Changes to a minibinder against the phosphatase KdsC

The surface covered by this binder consisted of an accessible β-strand, the helix beside it and the surrounding loops, with a small nonpolar patch in the middle and charged side chains around the rim. It belongs to bacterial 3-deoxy-D-manno-octulosonate 8-phosphate phosphatase, KdsC. Structures and effects on binding alike were computed from models of the interface, not measured.

Target sequence: MQNRIEKAKKIKVLILDVDGVLTDGKLFFDEQGKEYKSFNVQDGLGIKLLQKAGIQVAVISGRASKPVALRMEMLGINLVYLGQADKGHAFKEIITKVGCTPEQAAHVGDDLIDLPVLIQVGLAVAVRNASEFILPYVDWQTQLVGGQGAVREVCDFILQAQGKMDGLVETYKKI

Starting minibinder, 76 residues: DDDDFVIMEAFFDEDDEEDRRDAEDFLELAKRLLGTDELEYDDEEDSWVLESDGKYIVVKKEDGRWRVRLYRRRRR

Structure prediction before any mutation:
């Protein structure tokens, strides 16, 4: 508990996987084989709150698709790496562009392909639905499942650890 | 730093049918977001460029994959 709070205080960028993290990992197709993605709206607000607080958000996905690109545009995420077979390379690009150290990055993942990033970041997080085989390498496993608020849970934790959530709540109470 | 900022980078395998379909959908989205469909070939870089004010997309074939990058130009 205390260790992950101290790590969260240092975070300048939150790096997210998509499938199984921003989504619940299910495949959803129509009769023509067109794939759809379902995103959680509370995750979206959490991401916007991080950005408002000066914490950048990035995405690394092993797949590229139109629904993901559209969602990232809607959320104003400008560090987007899709179709990445090697997530470690994308991680290095993100750190360089943000101008921070690996210890100042957080990553939320769900499976083995996330390990190259999880083992390098200052705050490593697995979603509730994550593969058990990544758990030895994370600082924390979320209570909520990917696509069902897990990312929001992480956003809230970082904002609280940095002392920024109360101020954000006050802005929403104003009439 | 005067380098243009890469907002998004995506890879699509040339020989994967699902990736070819996704790449077409991705490019269609890019055209709509940039407000133009004028894809121009750049002989020197062996790439295709779709440009709108402040942003541009570069499409290039690399090692059996299509690489699509969305750039934001630096403010002056």

In the starting model, the binder's first strand paired with the target strand, with backbone hydrogen bonds running from binder Ile7, Glu9 and Phe11 to target Val80 and Leu82. The binder's first helix lay across target Lys66, Ala69, Leu70 and Glu73, and its acidic end reached target Arg63. All changes were made in the binder. Each variant was built on, and compared with, the best design so far, called the reference.

1. Glu9→Thr + Leu29→Gly + Arg32→Ile was predicted to be beneficial and became the reference. Thr9 kept the backbone hydrogen bonds to target Val80 and Leu82 but gave up the glutamate's contacts with target Tyr81 and Gln84. In the binder helix, Leu29 had rested on target Lys66, Ala69 and Leu70, whereas glycine only grazed Lys66. Ile32 made no lasting contact, but a positive charge near that same lysine was gone. Binder Phe26 also gained target Ser65, while binder Met8 lost target Ala69. Relief of repulsion and threonine's preference for strands may have outweighed the lost packing, although the three changes were not separated.

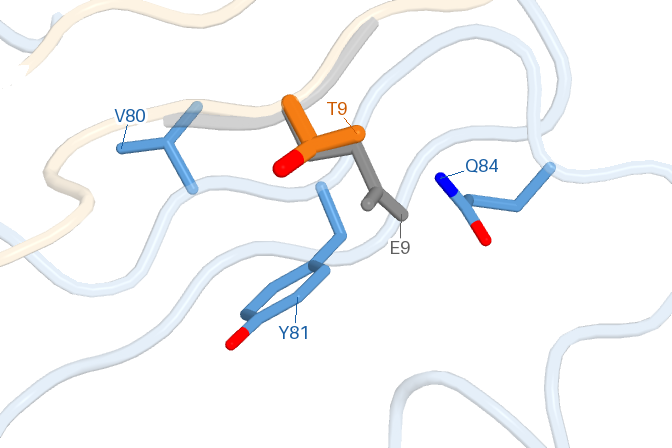
Glu9→Thr beside target Val80, Tyr81 and Gln84, with the old side chain in gray, the new one in orange and the target's residues in blue. These views use one predicted model apiece and draw its polar contacts as dashes; a bond that most other predictions lack is treated as absent in the text.

2. Phe11→Tyr + Phe12→Tyr + Arg72→Glu was far inferior by the score. In the reference, binder Phe11 paired with target Leu82 and lay against Gly83 and Gln84, binder Phe12 covered target Ala64, and Arg72, in the binder's fifth strand, just reached target Asn78. The variant could not be placed reliably, so its contacts are unknown. The added hydroxyls may have been costly to bury, but the charge reversal could equally have been responsible.

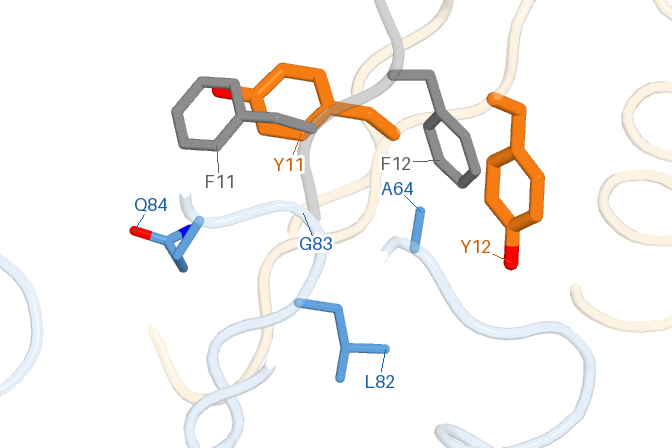
Phe11→Tyr and Phe12→Tyr with target Ala64, Leu82, Gly83 and Gln84.

3. Val6→Ala + Phe11→Tyr + Asp25→Asn was predicted to destabilize the complex. Binder Val6 had made a backbone hydrogen bond to target Lys97, and Asp25, in the binder helix, had leaned on target Lys66. No dependable arrangement emerged for the variant. Alanine can make the same backbone bond but favors strands less than valine, and asparagine removes a negative charge beside a lysine. Either could have contributed, as could the tyrosine.

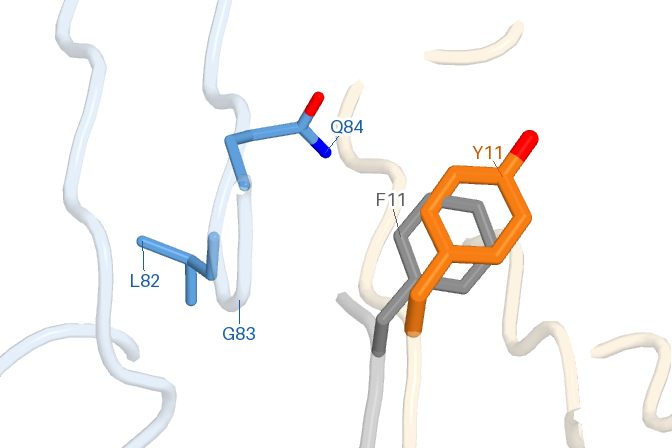
Phe11→Tyr next to target Leu82, Gly83 and Gln84.

4. For Val6→Asp + Met8→Phe + Phe11→Ser, the prediction was strongly deleterious. All three lay in the binder's pairing strand, where Met8 had nestled against target Val80 and Leu82. With no trustworthy model of the new complex, only general chemistry can be offered: aspartate is a poor strand former, phenylalanine is less adaptable than methionine, and serine cannot cover the surface that a ring did.

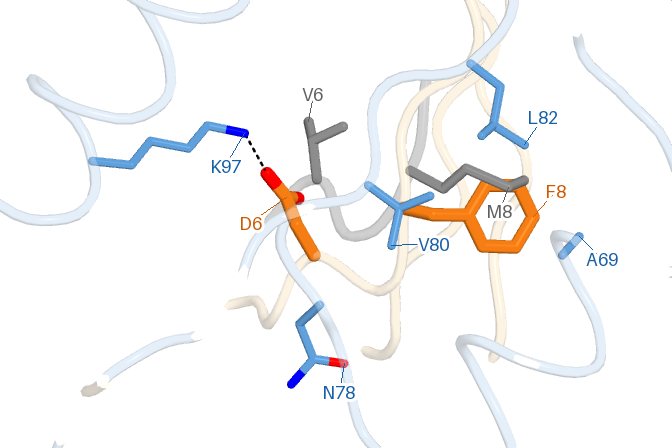
Met8→Phe and Val6→Asp among target Ala69, Asn78, Val80, Leu82 and Lys97.

5. Met8→Tyr + Thr9→Ser + Phe11→Glu scored far below the reference. These binder positions had supplied packing and backbone pairing along target Val80 and Leu82, and the variant's position on the target was uncertain. The pairing does not directly require particular side chains, so the likelier costs were a less well-formed strand and polar groups brought onto a nonpolar patch.

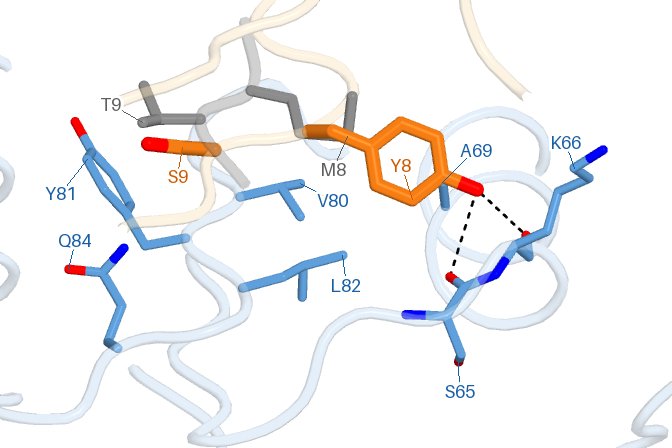
Met8→Tyr and Thr9→Ser with target residues including Ala69, Val80, Tyr81 and Leu82.

6. A large destabilization was predicted for Met8→Phe + Phe11→Glu + Asp22→Val. Besides altering two packing residues of the strand, this variant removed the carboxylate with which binder Asp22 had formed a salt bridge to target Arg63. It yielded no reliable contacts. Both strand changes had already appeared in poorly scoring variants, so the result says little about the value of the salt bridge itself.

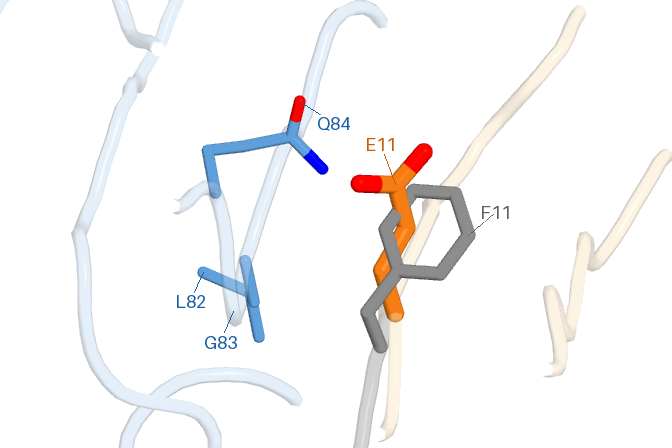
Phe11→Glu beside target Leu82, Gly83 and Gln84.

7. Ile7→Val, made alone, was inferior by the score. Like isoleucine, valine sat against target Asn78 and paired with the backbone of target Val80. Elsewhere, binder Arg72 gained a hydrogen bond to that asparagine, and binder Glu18 was no longer close to the like charge of target Glu35. Both shifts look favorable, so the contacts do not explain the result. The shorter side chain may simply have buried less surface.

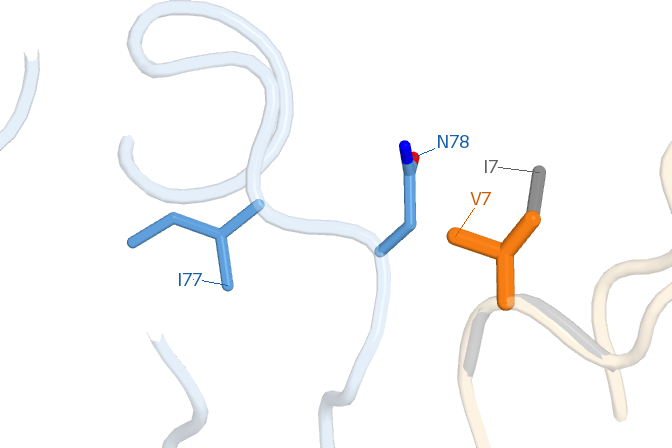
Ile7→Val with target Ile77 and Asn78.

8. The single change Asp25→Ala was predicted to be highly deleterious. The aspartate had lain against target Lys66, and without it the binder had no well-defined place on the target. Alanine suits a helix, which makes a loss of helical stability an unlikely cause. More plausibly, an acidic side chain was useful at this basic part of the target rim.

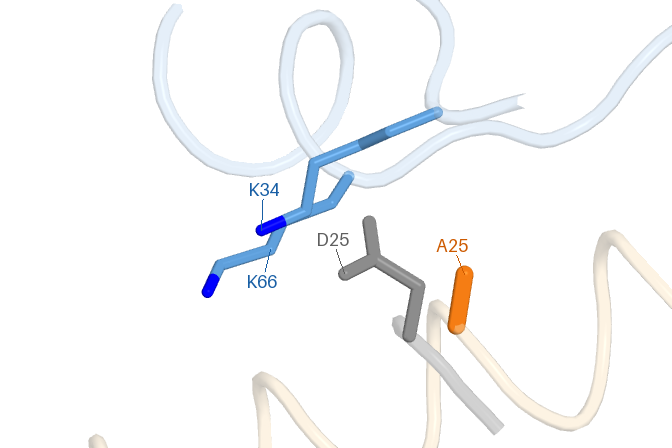
Asp25→Ala near target Lys34 and Lys66.

9. Phe12→Ile + Glu18→Tyr + Asp22→Glu was much inferior to the reference by the score. Binder Glu18 and Asp22 had both formed salt bridges with target Arg63, although Glu18 also sat near target Glu35. The variant removed one acid, lengthened the other and replaced the ring that had covered target Ala64. Its placement was too uncertain to show which of these mattered.

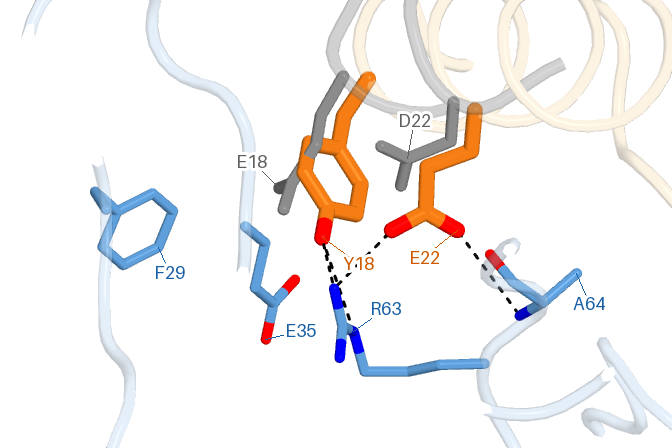
Asp22→Glu and Glu18→Tyr with target Phe29, Glu35, Arg63 and Ala64.

10. Phe11→Tyr + Lys55→Pro + Arg72→Lys was predicted to be deleterious. Lys55, in the binder's fourth strand, had made a salt bridge with target Glu73. Proline cannot replace that charge and also lacks the backbone NH used in sheet pairing, though no reliable model showed the consequences. Phe11→Tyr had now appeared in three inferior variants, always with other changes, so it remained a suspect only.

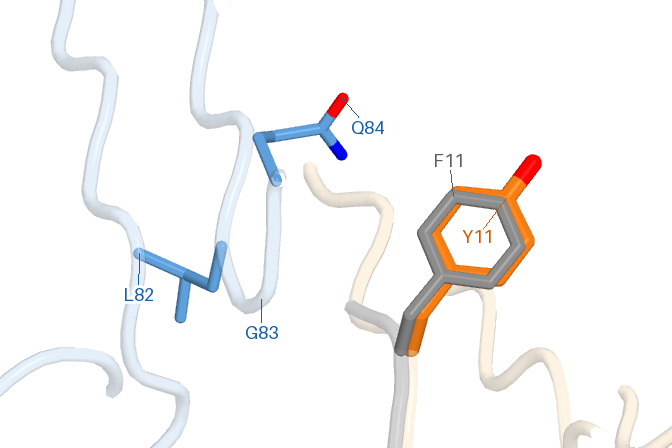
Phe11→Tyr shown against target Leu82, Gly83 and Gln84.

11. Arg72→Ser on its own was predicted to destabilize the complex severely. The arginine had only brushed target Asn78, yet the variant could not be positioned with any certainty. So slight a contact does not account for so large an effect. The arginine may have supported the binder's own sheet or helped to offset its many acidic residues.

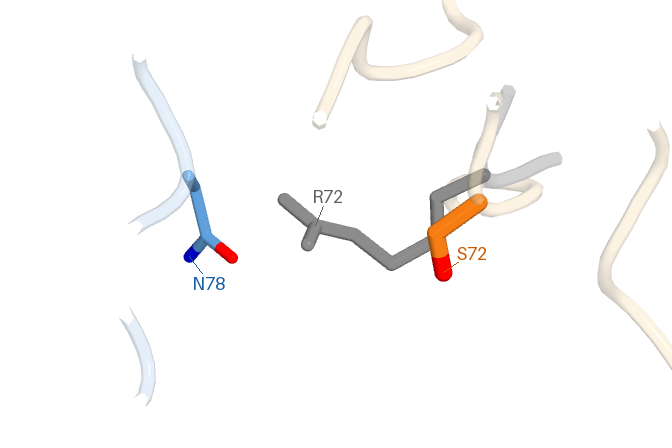
Arg72→Ser beside target Asn78.

12. With Met8→Ile + Thr9→Val + Asp25→Trp, the design was again far inferior by the score, and its binding geometry was unresolved. Isoleucine and valine both favor strands, but that did not rescue the combination. A branched residue may fit target Val80 and Leu82 less well than methionine did. Losing the aspartate beside target Lys66 could also have been enough, as variant 8 suggests.

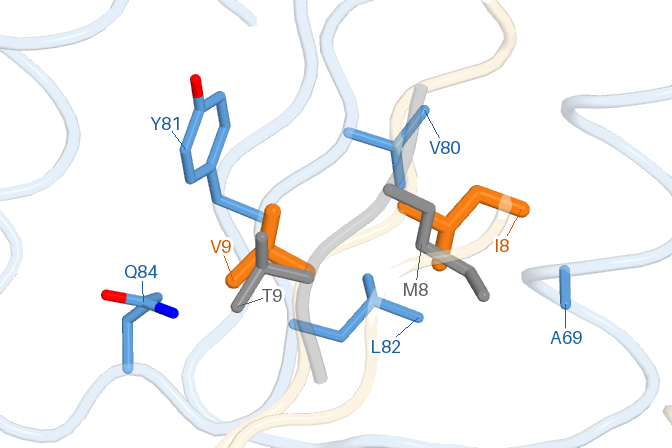
Thr9→Val and Met8→Ile with target Ala69, Val80, Tyr81, Leu82 and Gln84.

13. Leu33→Ile was predicted to stabilize the complex and was carried forward in the new reference. From its place in the binder helix, leucine had contacted only target Glu73, whereas isoleucine also reached target Ala69 and Leu70. Binder Phe26 gained packing against target Ala64 and Leu82, and binder Ile32 against target Leu70. Binder Phe11 lost its contact with target Gln84, and binder Glu18 was no longer near target Glu35. Because the two side chains are isomers, the gain probably came from shape, with the different branching letting the helices settle together.

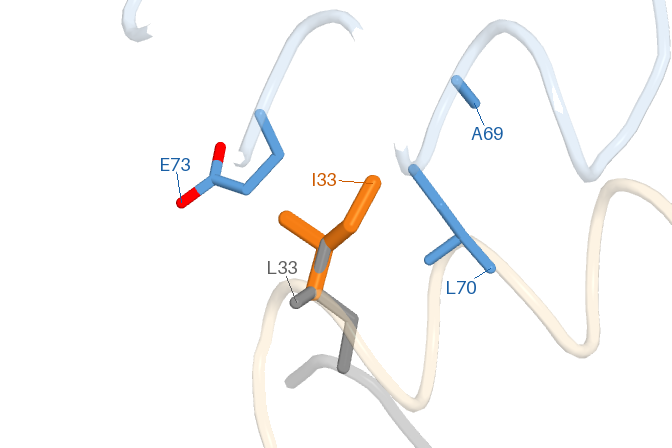
Leu33→Ile facing target Ala69, Leu70 and Glu73.

14. Phe11→Pro + Phe12→Tyr + Lys55→Leu fell far short of that reference by the score. Binder Phe11 had still been paired with the backbone of target Leu82, an arrangement that proline would be expected to disturb. Leucine could not keep the salt bridge to target Glu73, and tyrosine added a hydroxyl to the ring near target Ala64. These remain possibilities, since the variant gave no dependable structure of the complex.

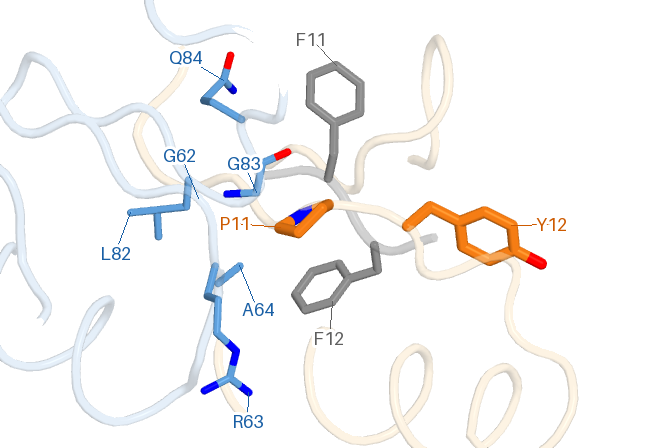
Phe11→Pro and Phe12→Tyr, laid onto the reference's pose, with target residues including Arg63, Ala64, Leu82 and Gln84.

15. Met8→Lys + Phe12→His + Phe26→Tyr was predicted to be very deleterious. In the reference, binder Met8 touched target Ala69, Val80 and Leu82, while binder Phe26 spanned target Ala64, Ser65, Ala69 and Leu82. Together with binder Phe12, they covered the nonpolar center of the site. No convincing placement was found for the variant. All three changes increased polarity, and burying the lysine's charge would be expected to be particularly costly.

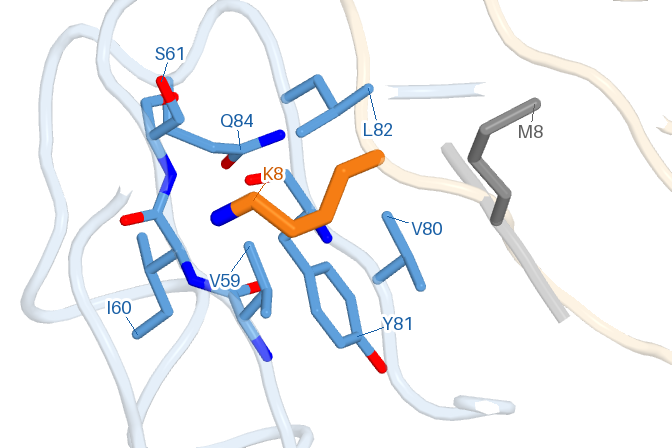
Met8→Lys, superimposed on the reference's pose, with target residues including Val80, Tyr81 and Leu82.

16. Glu18→Gln + Gly29→Ala + Ala30→Met was superior by the score, and all three changes entered the reference. Ala29 rested on target Lys66 and Leu70, which glycine had only skimmed. Met30 lightly touched target Ala69 from a position that had made no steady contact. Gln18, like the glutamate, was marginal at target Arg63, and it also grazed target Phe29 and Gly33. Binder Asp25 gained a salt bridge to target Lys34, while binder Ile33 lost target Ala69. Alanine plausibly both steadied the helix and filled a small gap, but its share of the gain was not isolated.

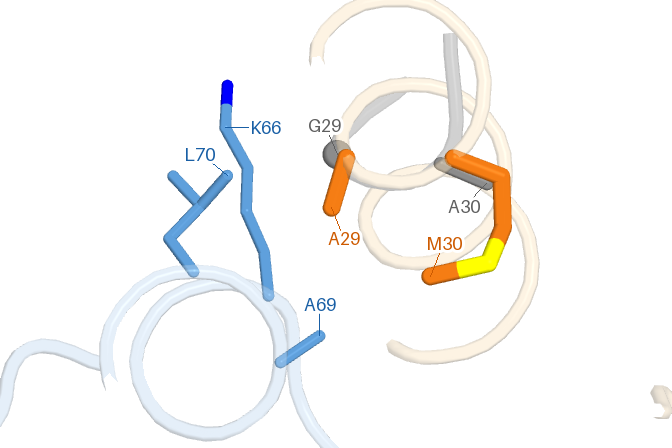
Gly29→Ala and Ala30→Met opposite target Lys66, Ala69 and Leu70.

17. Ile7→Leu + Asp25→Glu + Leu39→Ala was predicted to destabilize the complex and was not kept. Leu7 still lay against target Asn78 but lost the backbone pairing with target Val80. Glu25 made only glancing contact with target Lys34 and Lys66, where aspartate had formed a salt bridge and packed, respectively. Binder position 39, in a loop, had no steady target contact before or after. The lost contacts suggest that branching at position 7 and side-chain length at position 25 mattered, even with the chemistry conserved.

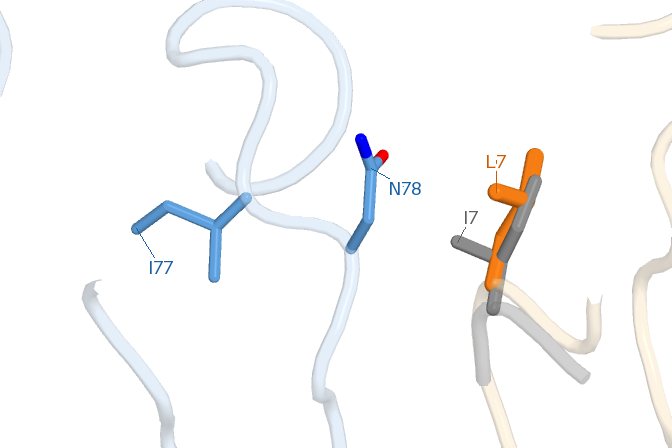
Ile7→Leu alongside target Ile77 and Asn78.

The best design overall was variant 16, which was far superior to the start by the score and had a confidently predicted interface. Its net changes were Glu9→Thr + Glu18→Gln + Leu29→Ala + Ala30→Met + Arg32→Ile + Leu33→Ile.

Final sequence: DDDDFVIMTAFFDEDDEQDRRDAEDFLEAMKIILGTDELEYDDEEDSWVLESDGKYIVVKKEDGRWRVRLYRRRRR

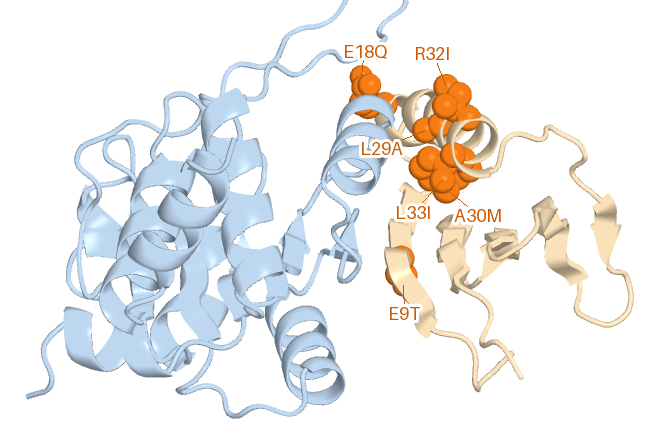
The whole final complex, with the target in pale blue, the binder in pale orange and the side chains that differ from the start as orange spheres.

Against this surface, the predictions favor a binder strand that pairs with target Val80 and Leu82 through positions 7, 9 and 11. Isoleucine was preferred to valine at position 7, and threonine served at 9. Binder Met8, Phe12 and Phe26 covered the nonpolar center, with Phe11 alongside. Every variant that altered any of those four scored lower, although none of them was changed alone. Along the target helix, the predictions favor nonpolar side chains on the binder: alanine at 29 and isoleucine at 32 and 33, the last supported by a single change.

At the rim, the favored design paired binder Asp22 with target Arg63, binder Asp25 with target Lys34 and Lys66, and binder Lys55 with target Glu73. The evidence is firmest for Asp25, and binder Arg72 is also worth keeping despite its slight contact. On the weaker evidence of combined changes, the predictions argue against proline in the binder's strands, polar or charged groups over the nonpolar center, and a positive charge beside target Lys66.